Designing a nanobody against a bacterial nucleotidyltransferase domain protein

The target was a polymerase beta nucleotidyltransferase domain-containing protein from Thermodesulforhabdus norvegica: MDKERGLQAAIDILKERGAKRIVLFGSTAKGTHGRHSDIDLACEGIPPAQFFKVLGELLFTTGESIDLVDMREVKGTLRRRIEREGVLLYETK

The starting binder was a nanobody, numbered sequentially along its chain: QVQLVESGGGLVQPGRSLRLSCAASGYTLSDYIVAWYRQAPGKQRELVASILIDGETNYADSVKGRFTISRDNGKNTVYLQMNSLKPEDTAVYYCNVILEDYWGQGTQVTVSS

Here is the predicted structure of the unmutated complex.
Amino acid sequence: MDKERGLQAAIDILKERGAKRIVLFGSTAKGTHGRHSDIDLACEGIPPAQFFKVLGELLFTTGESIDLVDMREVKGTLRRRIEREGVLLYETK
Amino acid sequence: QVQLVESGGGLVQPGRSLRLSCAASGYTLSDYIVAWYRQAPGKQRELVASILIDGETNYADSVKGRFTISRDNGKNTVYLQMNSLKPEDTAVYYCNVILEDYWGQGTQVTVSS
Repeated sequence: MDKERGLQAAIDILKERGAKRIVLFGSTAKGTHGRHSDIDLACEGIPPAQFFKVLGELLFTTGESIDLVDMREVKGTLRRRIEREGVLLYETK
Repeated sequence: QVQLVESGGGLVQPGRSLRLSCAASGYTLSDYIVAWYRQAPGKQRELVASILIDGETNYADSVKGRFTISRDNGKNTVYLQMNSLKPEDTAVYYCNVILEDYWGQGTQVTVSS
């Protein structure tokens, strides 16, 4: 699966699993990726108990290298970078 | 080489509308997540709107209800319809394919009485 279709599939899964907001960040958001580059996603709304199961589903379904962070756990410089530079991919009404 | 070309900017009075276009060669835009950004003088580039491969759209809070992103697959073009323009919308507007870094010259939008 190419990265664009993999990213779309990841968005669809996160929405199904209760994500209320999904943001792309990191080097992939800036177009500086190689074949081993991660897709870096930040999300809100996934119950903490479900987090690793959801990440496993993303990795298995898409075949892409995905890092998923929970915005409730992100602090400091990384949080400010995501808020400033991240690309909003989904937000509930 | 793939090129993204923005057009449709101009000088308009507050309350008026403009439609920006993002045309591509070498890509089929319906296969990509496409976004519009803007950058005002002295400010950081900010996301304005995005359209996903499935056609779902997202907007910055500052433009919700006034701007609409859309895609015409027959023309391989993504649009930004900007209604009820305000002076604070003045910026250079850019389109980009999210996972690849393609930045054009942008198109200037100036909202001034």

The site on the target combined a helix carrying K3, E4, R5, L7, Q8, I11, D12 and K15 with strand residues L24 and V87 through E91, flanked by T28 and G31. All structures and effects were computed, not measured, with each effect judged by comparing predicted interfaces. Every candidate was made from the running best and compared with it, and every substitution was in the binder.

The first candidate combined D31E and Y32S in CDR1 with L99N in CDR3, and was predicted to diminish binding sharply. D31 had formed a salt bridge with target R5, Y32 had rested on target E4, and L99 had packed against target K3, E4, L7 and T28. No reliable pose emerged. Losing leucine's nonpolar packing was a plausible cause, but was not isolated.

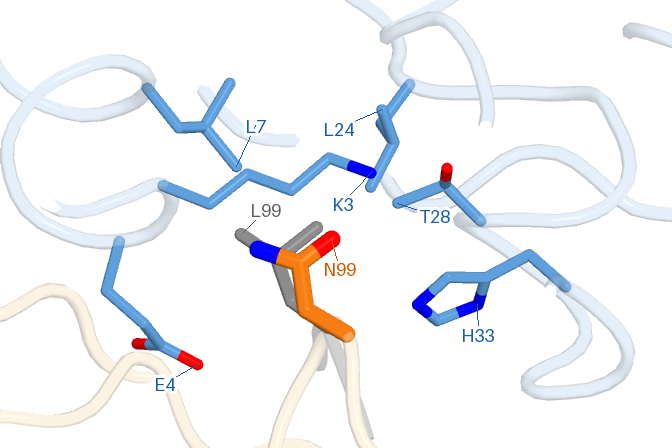
L99N near target K3, E4, L7 and T28, with the old side chain gray, the new one orange and target residues blue. Only one of the repeated predictions is pictured each time, with dashes for its possible hydrogen bonds; the discussion ignores those that don't recur across predictions.

L52F and D54A in CDR2, with I98Q in CDR3, were predicted to destabilize the complex severely. L52 had touched target I11, D54 had hydrogen-bonded to target Q8, and I98 had lain against target L24 and V87. The model could not place this binder confidently. Polar glutamine seemed ill-suited to those hydrophobic partners, though any of the three changes could have contributed.

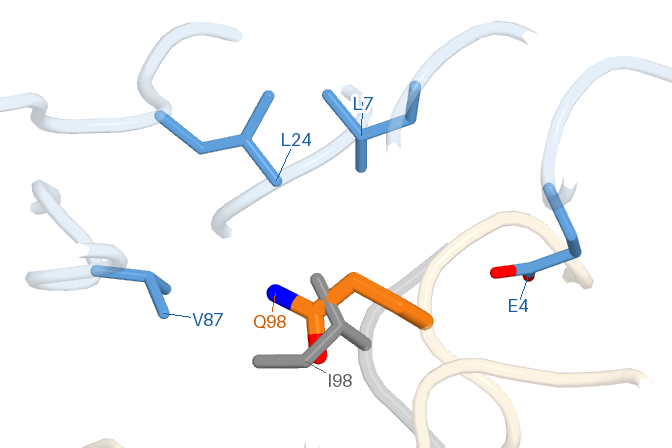
I98Q beside target L7, L24 and V87.

D31S alone was predicted to diminish binding. Serine only grazed target E4, and the salt bridge to target R5 disappeared, as did a distant one between binder K64 and target E91. A short, neutral side chain apparently could not replace aspartate's reach toward the arginine.

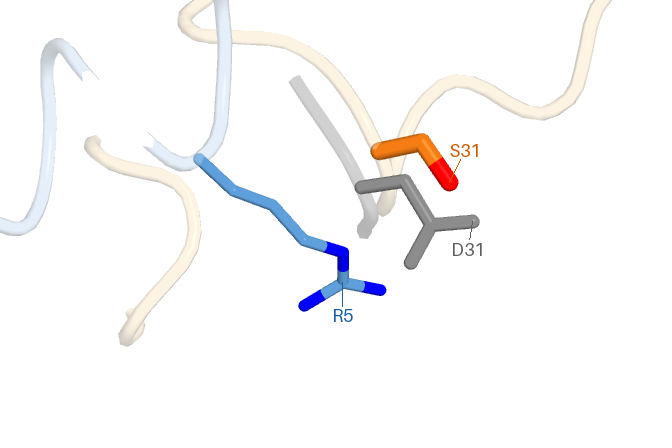
D31S beside target R5.

With I33Y in CDR1, the complex was predicted to be far less stable. Isoleucine had packed on target L7, with a backbone hydrogen bond to target E4. Tyrosine gave no trustworthy pose, suggesting that something about this larger, hydroxyl-bearing side chain was poorly accommodated.

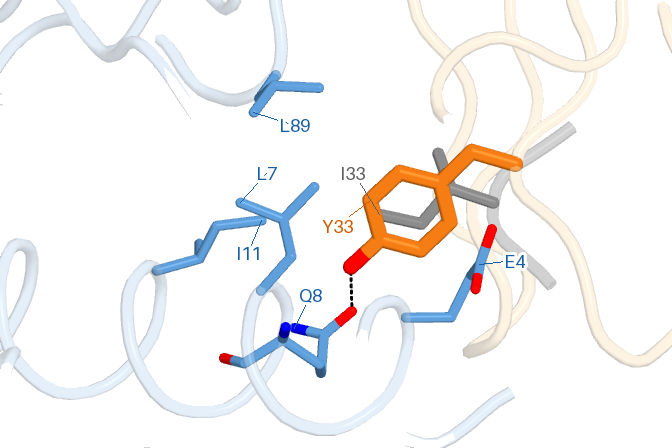
I33Y among target E4, L7, Q8, I11 and L89.

Pairing I33R with S50T in CDR2 was predicted to diminish binding greatly, and the pose was again uncertain. Arginine brought a charge where isoleucine had met target L7, while threonine added a methyl group where serine had hydrogen-bonded to the backbone of target L88. Either could have disturbed the fit.

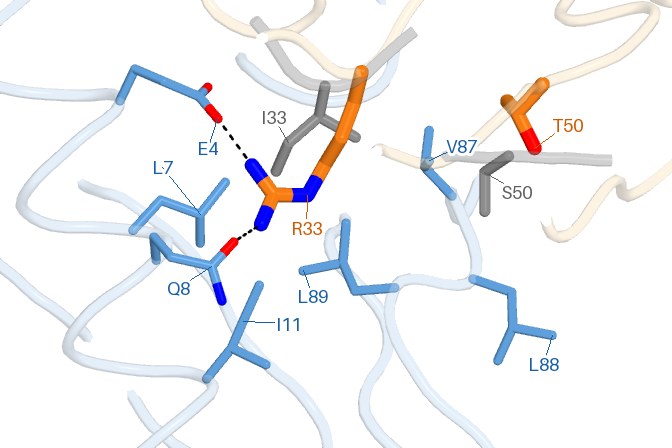
I33R and S50T with target L7, I11, V87, L88 and L89.

Y32F left predicted binding essentially unchanged. Phenylalanine lay against target E4 as tyrosine had, so the hydroxyl appeared dispensable there.

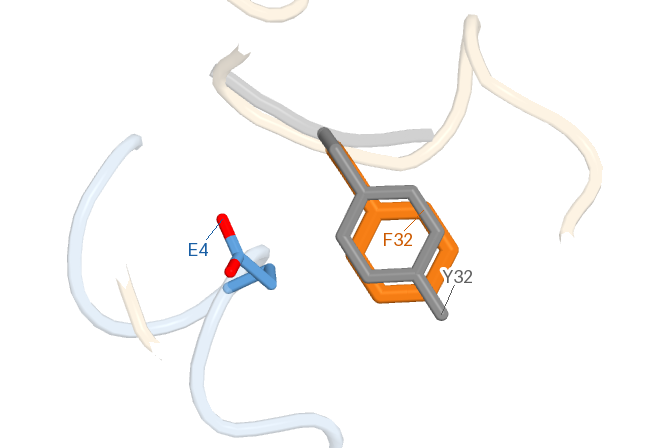
Y32F beside target E4.

I33F was predicted to boost binding and became the running best. Where isoleucine had packed only on target L7, phenylalanine spread across target E4, L7, Q8 and I11. Binder L52 also reached target L89, although binder L47 lost touch with target L88. The ring seemed to fill a largely nonpolar space along the helix, implying that tyrosine's problem had been its hydroxyl rather than its ring.

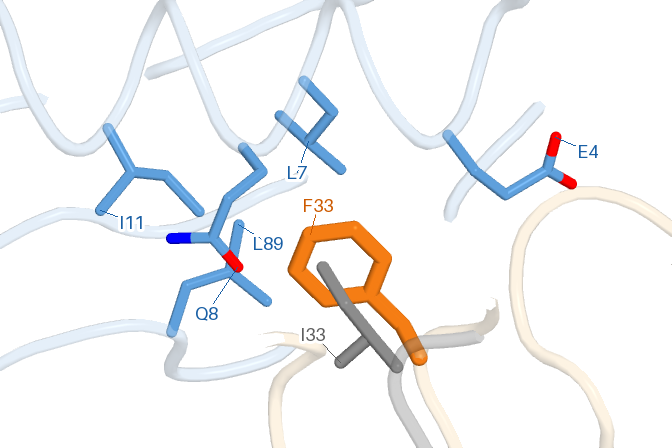
I33F among target E4, L7, Q8, I11 and L89.

D31N, with E100D and D101N in CDR3, made no appreciable difference to predicted stability. N31 exchanged the salt bridge to target R5 for a hydrogen bond, retaining a link that serine had lost. D100 remained near the like charge of target E4, and N101 still packed on target G31.

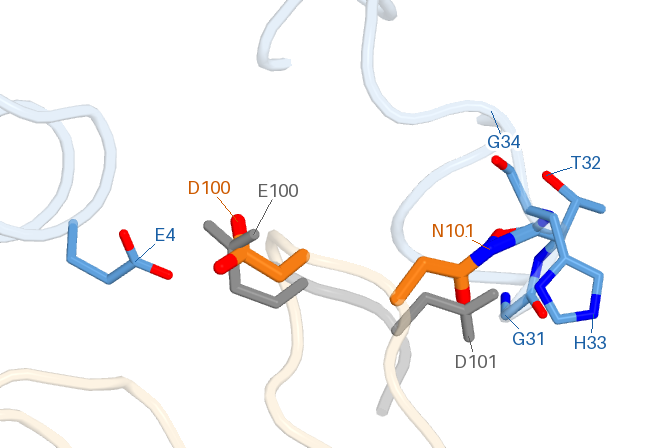
D101N and E100D near target E4, G31 and H33.

Combining D31N and D101N with E56D in CDR2 was likewise predicted to leave binding about the same. N31 again hydrogen-bonded to target R5, and N101 added a hydrogen bond to the backbone of target G31. The shorter D56 kept the salt bridge to target K15, suggesting that either acid could serve.

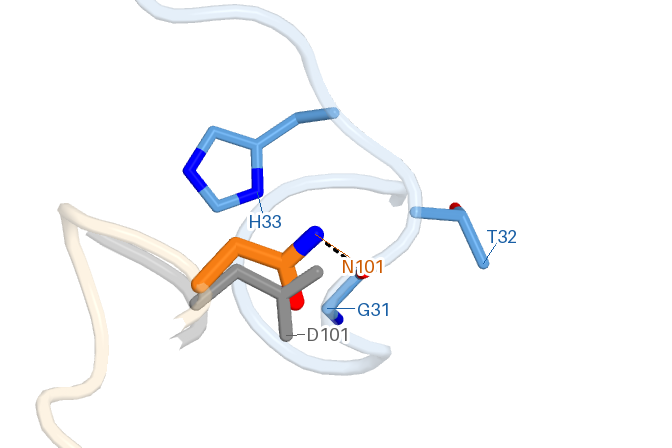
D101N beside target G31, T32 and H33.

I53H and Y59F, both in CDR2, were predicted to destabilize the complex strongly, and no dependable pose remained. I53 had packed on target E4 and Q8, with a backbone hydrogen bond to Q8, whereas Y59 had only brushed target L88. That made the polar histidine the likelier cause, without proving it.

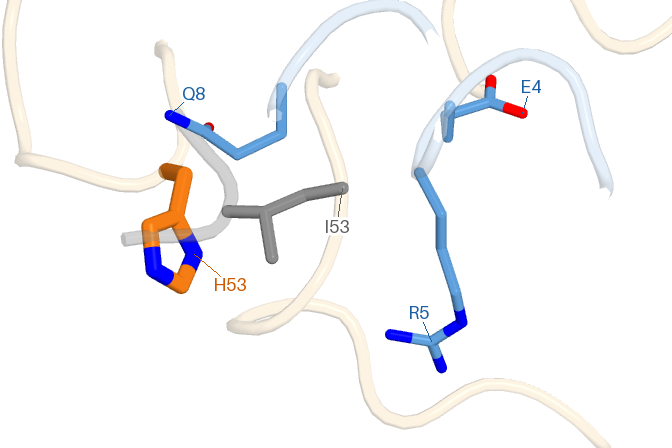
I53H near target E4, R5 and Q8.

For F33I, I53P and E100S together, predicted binding was greatly diminished. The binder shifted, with I33 and P53 scarcely touching the helix and binder D54 losing its hold on target Q8. S100 packed on target E4 without the former charge repulsion, and new contacts formed with target R5, A29 and K30, but these apparently could not replace the lost grip on the helix.

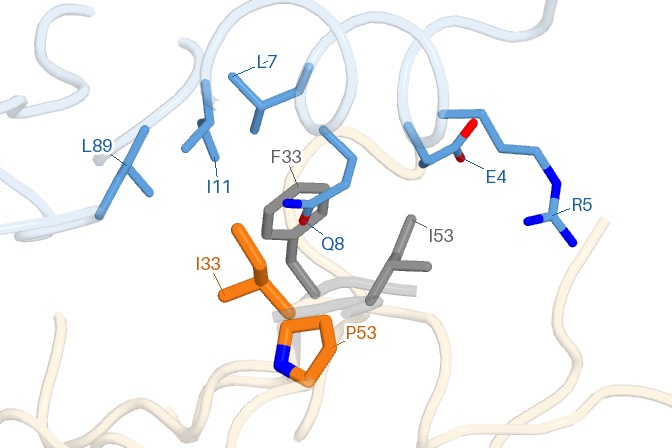
F33I and I53P along target E4, L7, Q8 and I11.

N58A in CDR2, together with E100D, was predicted to stabilize the complex, and both were carried forward. Alanine gave up asparagine's packing and hydrogen bond with target L89 but stayed against target L88, which binder L47 now touched again. D100 still lay near target E4. A small side chain may have let the binder settle against the strand, though neither substitution was tested alone.

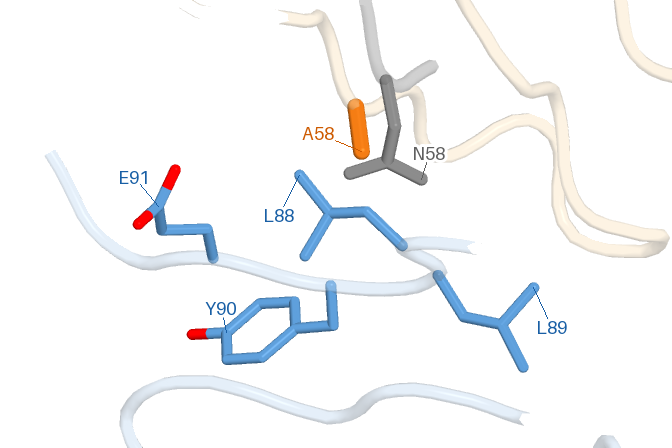
N58A beside target L88, L89, Y90 and E91.

L52G had little effect on predicted binding. Leucine's packing on target I11 and L89 vanished, and some hydrogen bonding to target Q8 was lost. Meanwhile binder A58 reached target L89, and binder F33 gained a backbone hydrogen bond to target E4. These adjustments may have compensated, so a large side chain at 52 did not appear essential.

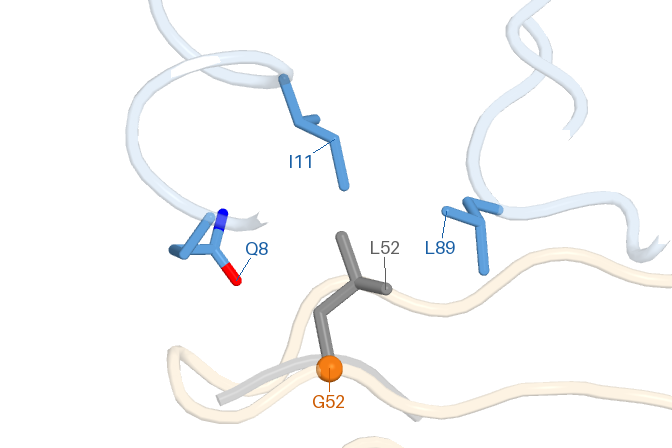
L52G near target Q8, I11 and L89.

D31N with Y32K was predicted to boost binding, giving a new running best. By then position 31 merely grazed target E4, as either aspartate or asparagine. K32 kept tyrosine's packing on E4 and added a salt bridge to it. The pair removed a negative charge and added a positive one near this glutamate, a plausible reason for their joint gain.

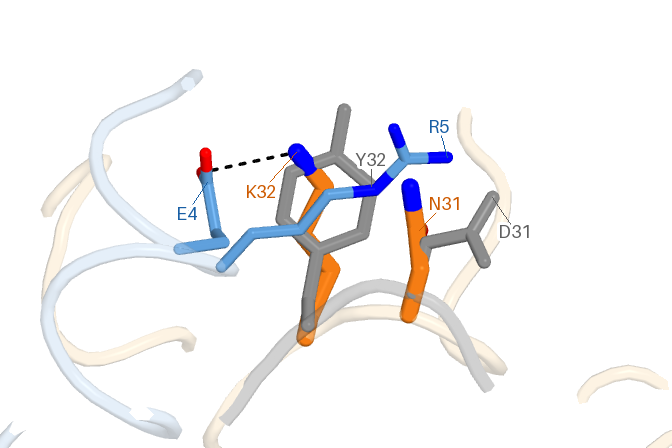
Y32K and D31N beside target E4 and R5.

On its own, D101N was predicted neither to stabilize nor to destabilize the complex noticeably. Asparagine kept the contact with target G31, packed on target K30 and hydrogen-bonded to its backbone. These extra contacts brought no clear benefit, and D101 was retained.

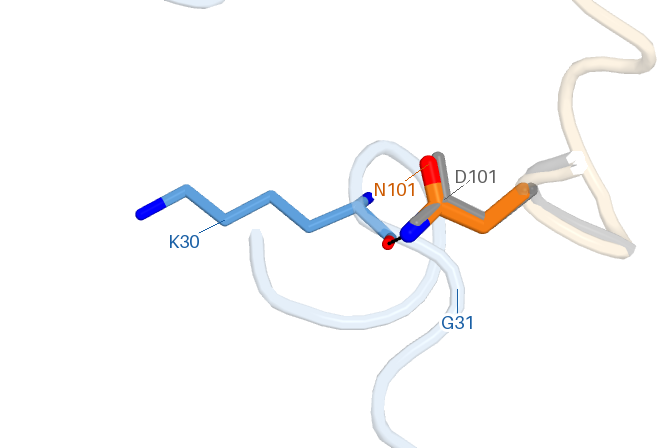
D101N beside target K30 and G31.

The CDR2 substitutions L52M, D54N and T57A were predicted to stabilize the complex and entered the running best. Flexible methionine packed on target Q8, I11 and Y90, where leucine had met I11 and L89, and binder F33 now reached L89. N54 lost a hydrogen bond to target Q8 but kept the backbone one, and shed the negative charge near target D12. Position 57 had no consistent contact before or after. Better packing and less repulsion probably helped, even though binder K32 lost its salt bridge, but individual contributions were unresolved.

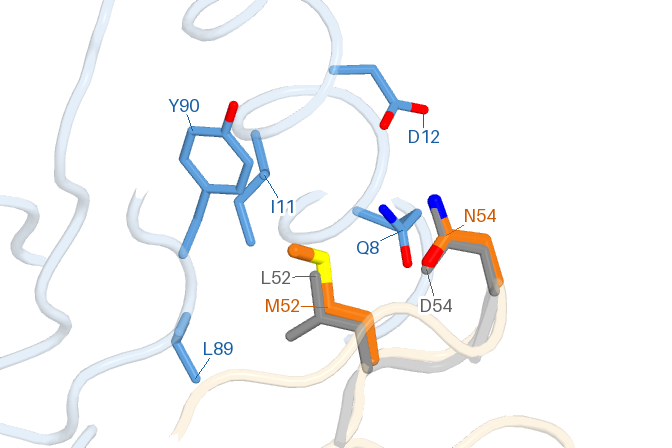
L52M and D54N among target Q8, I11, D12, L89 and Y90.

M52F with I98Y was predicted to diminish binding steeply. Methionine had fitted against target Q8, I11 and Y90, and isoleucine against target V87. With rigid rings at both positions, the model found no convincing pose, perhaps because one or both crowded the interface.

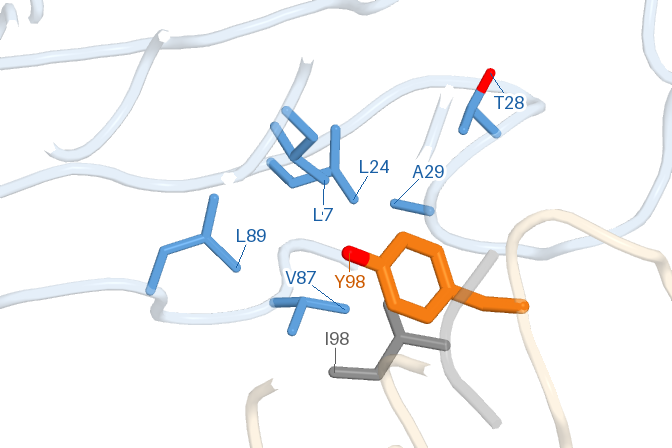
I98Y near target L7, L24, T28 and V87.

F33V, E56K and L99N were predicted to destabilize the complex drastically, leaving its geometry uncertain. Valine removed the ring spanning the target helix and L89, lysine put a positive charge where glutamate had paired with target K15, and asparagine replaced the leucine against target K3, E4 and L7. Each offered a credible explanation.

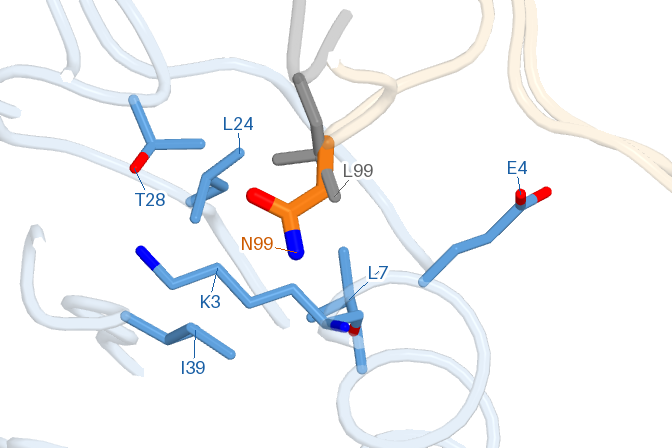
L99N near target K3, E4, L7 and L24.

When F33Y was combined with I98Y, predicted binding was again far weaker, with no reliable pose. F33 had packed on target L7, I11 and L89, among others, and I98 on target V87. Both substitutions brought hydroxyl groups toward nonpolar surfaces. The outcome agreed with the earlier tyrosine at 33, although I98Y could also have contributed.

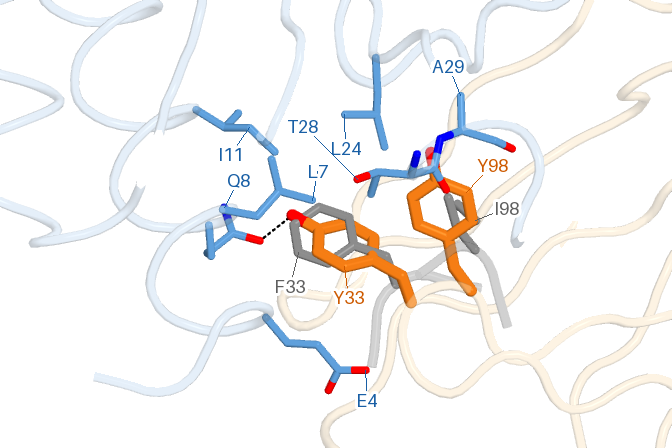
F33Y and I98Y near target E4, L7, Q8, I11 and L24.

The best design overall carried D31N, Y32K, I33F, L52M, D54N, T57A, N58A and E100D. It had a confidently modelled interface and was predicted to bind far better than the starting nanobody.

Its sequence was: QVQLVESGGGLVQPGRSLRLSCAASGYTLSNKFVAWYRQAPGKQRELVASIMINGEAAYADSVKGRFTISRDNGKNTVYLQMNSLKPEDTAVYYCNVILDDYWGQGTQVTVSS

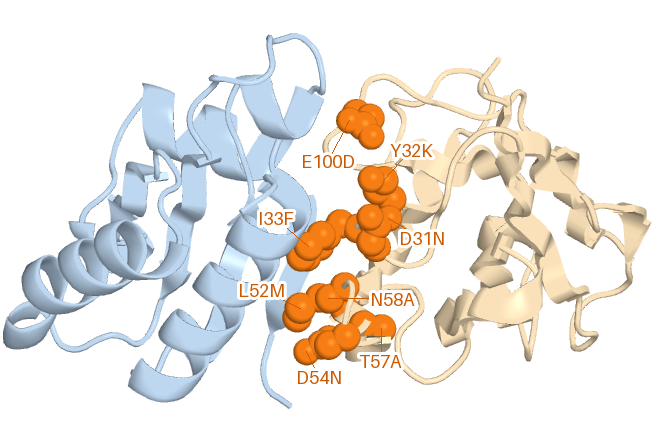
The whole final complex, with the target pale blue, the binder pale orange and side chains differing from the start shown as orange spheres.

The predictions favored a binder with a nonpolar core against the target's helix and neighboring strand. The clearest preference was for phenylalanine at binder position 33, covering target L7, I11 and L89. Aliphatic side chains at 53, 98 and 99 accompanied it, against target Q8, V87 and L7 respectively, although substitutions there were tested only in combinations. Along the strand, the favored design used L47 and a small A58 for packing, with S50 hydrogen-bonding to the backbone of target L88.

Around that core, the predictions favored complementary or neutral charges: lysine at 32 near target E4, an acid at 56 for target K15, K64 opposite target E91, and asparagine at 54 near target D12. Position 52 accepted leucine, methionine or glycine, and 101 accepted aspartate or asparagine. The clearest things to avoid were tyrosine at 33 and, at least in the starting context, serine at 31. The predictions also disfavored combinations that put arginine or a smaller side chain at 33, histidine or proline at 53, phenylalanine at 52, lysine at 56, glutamine or tyrosine at 98, or asparagine at 99.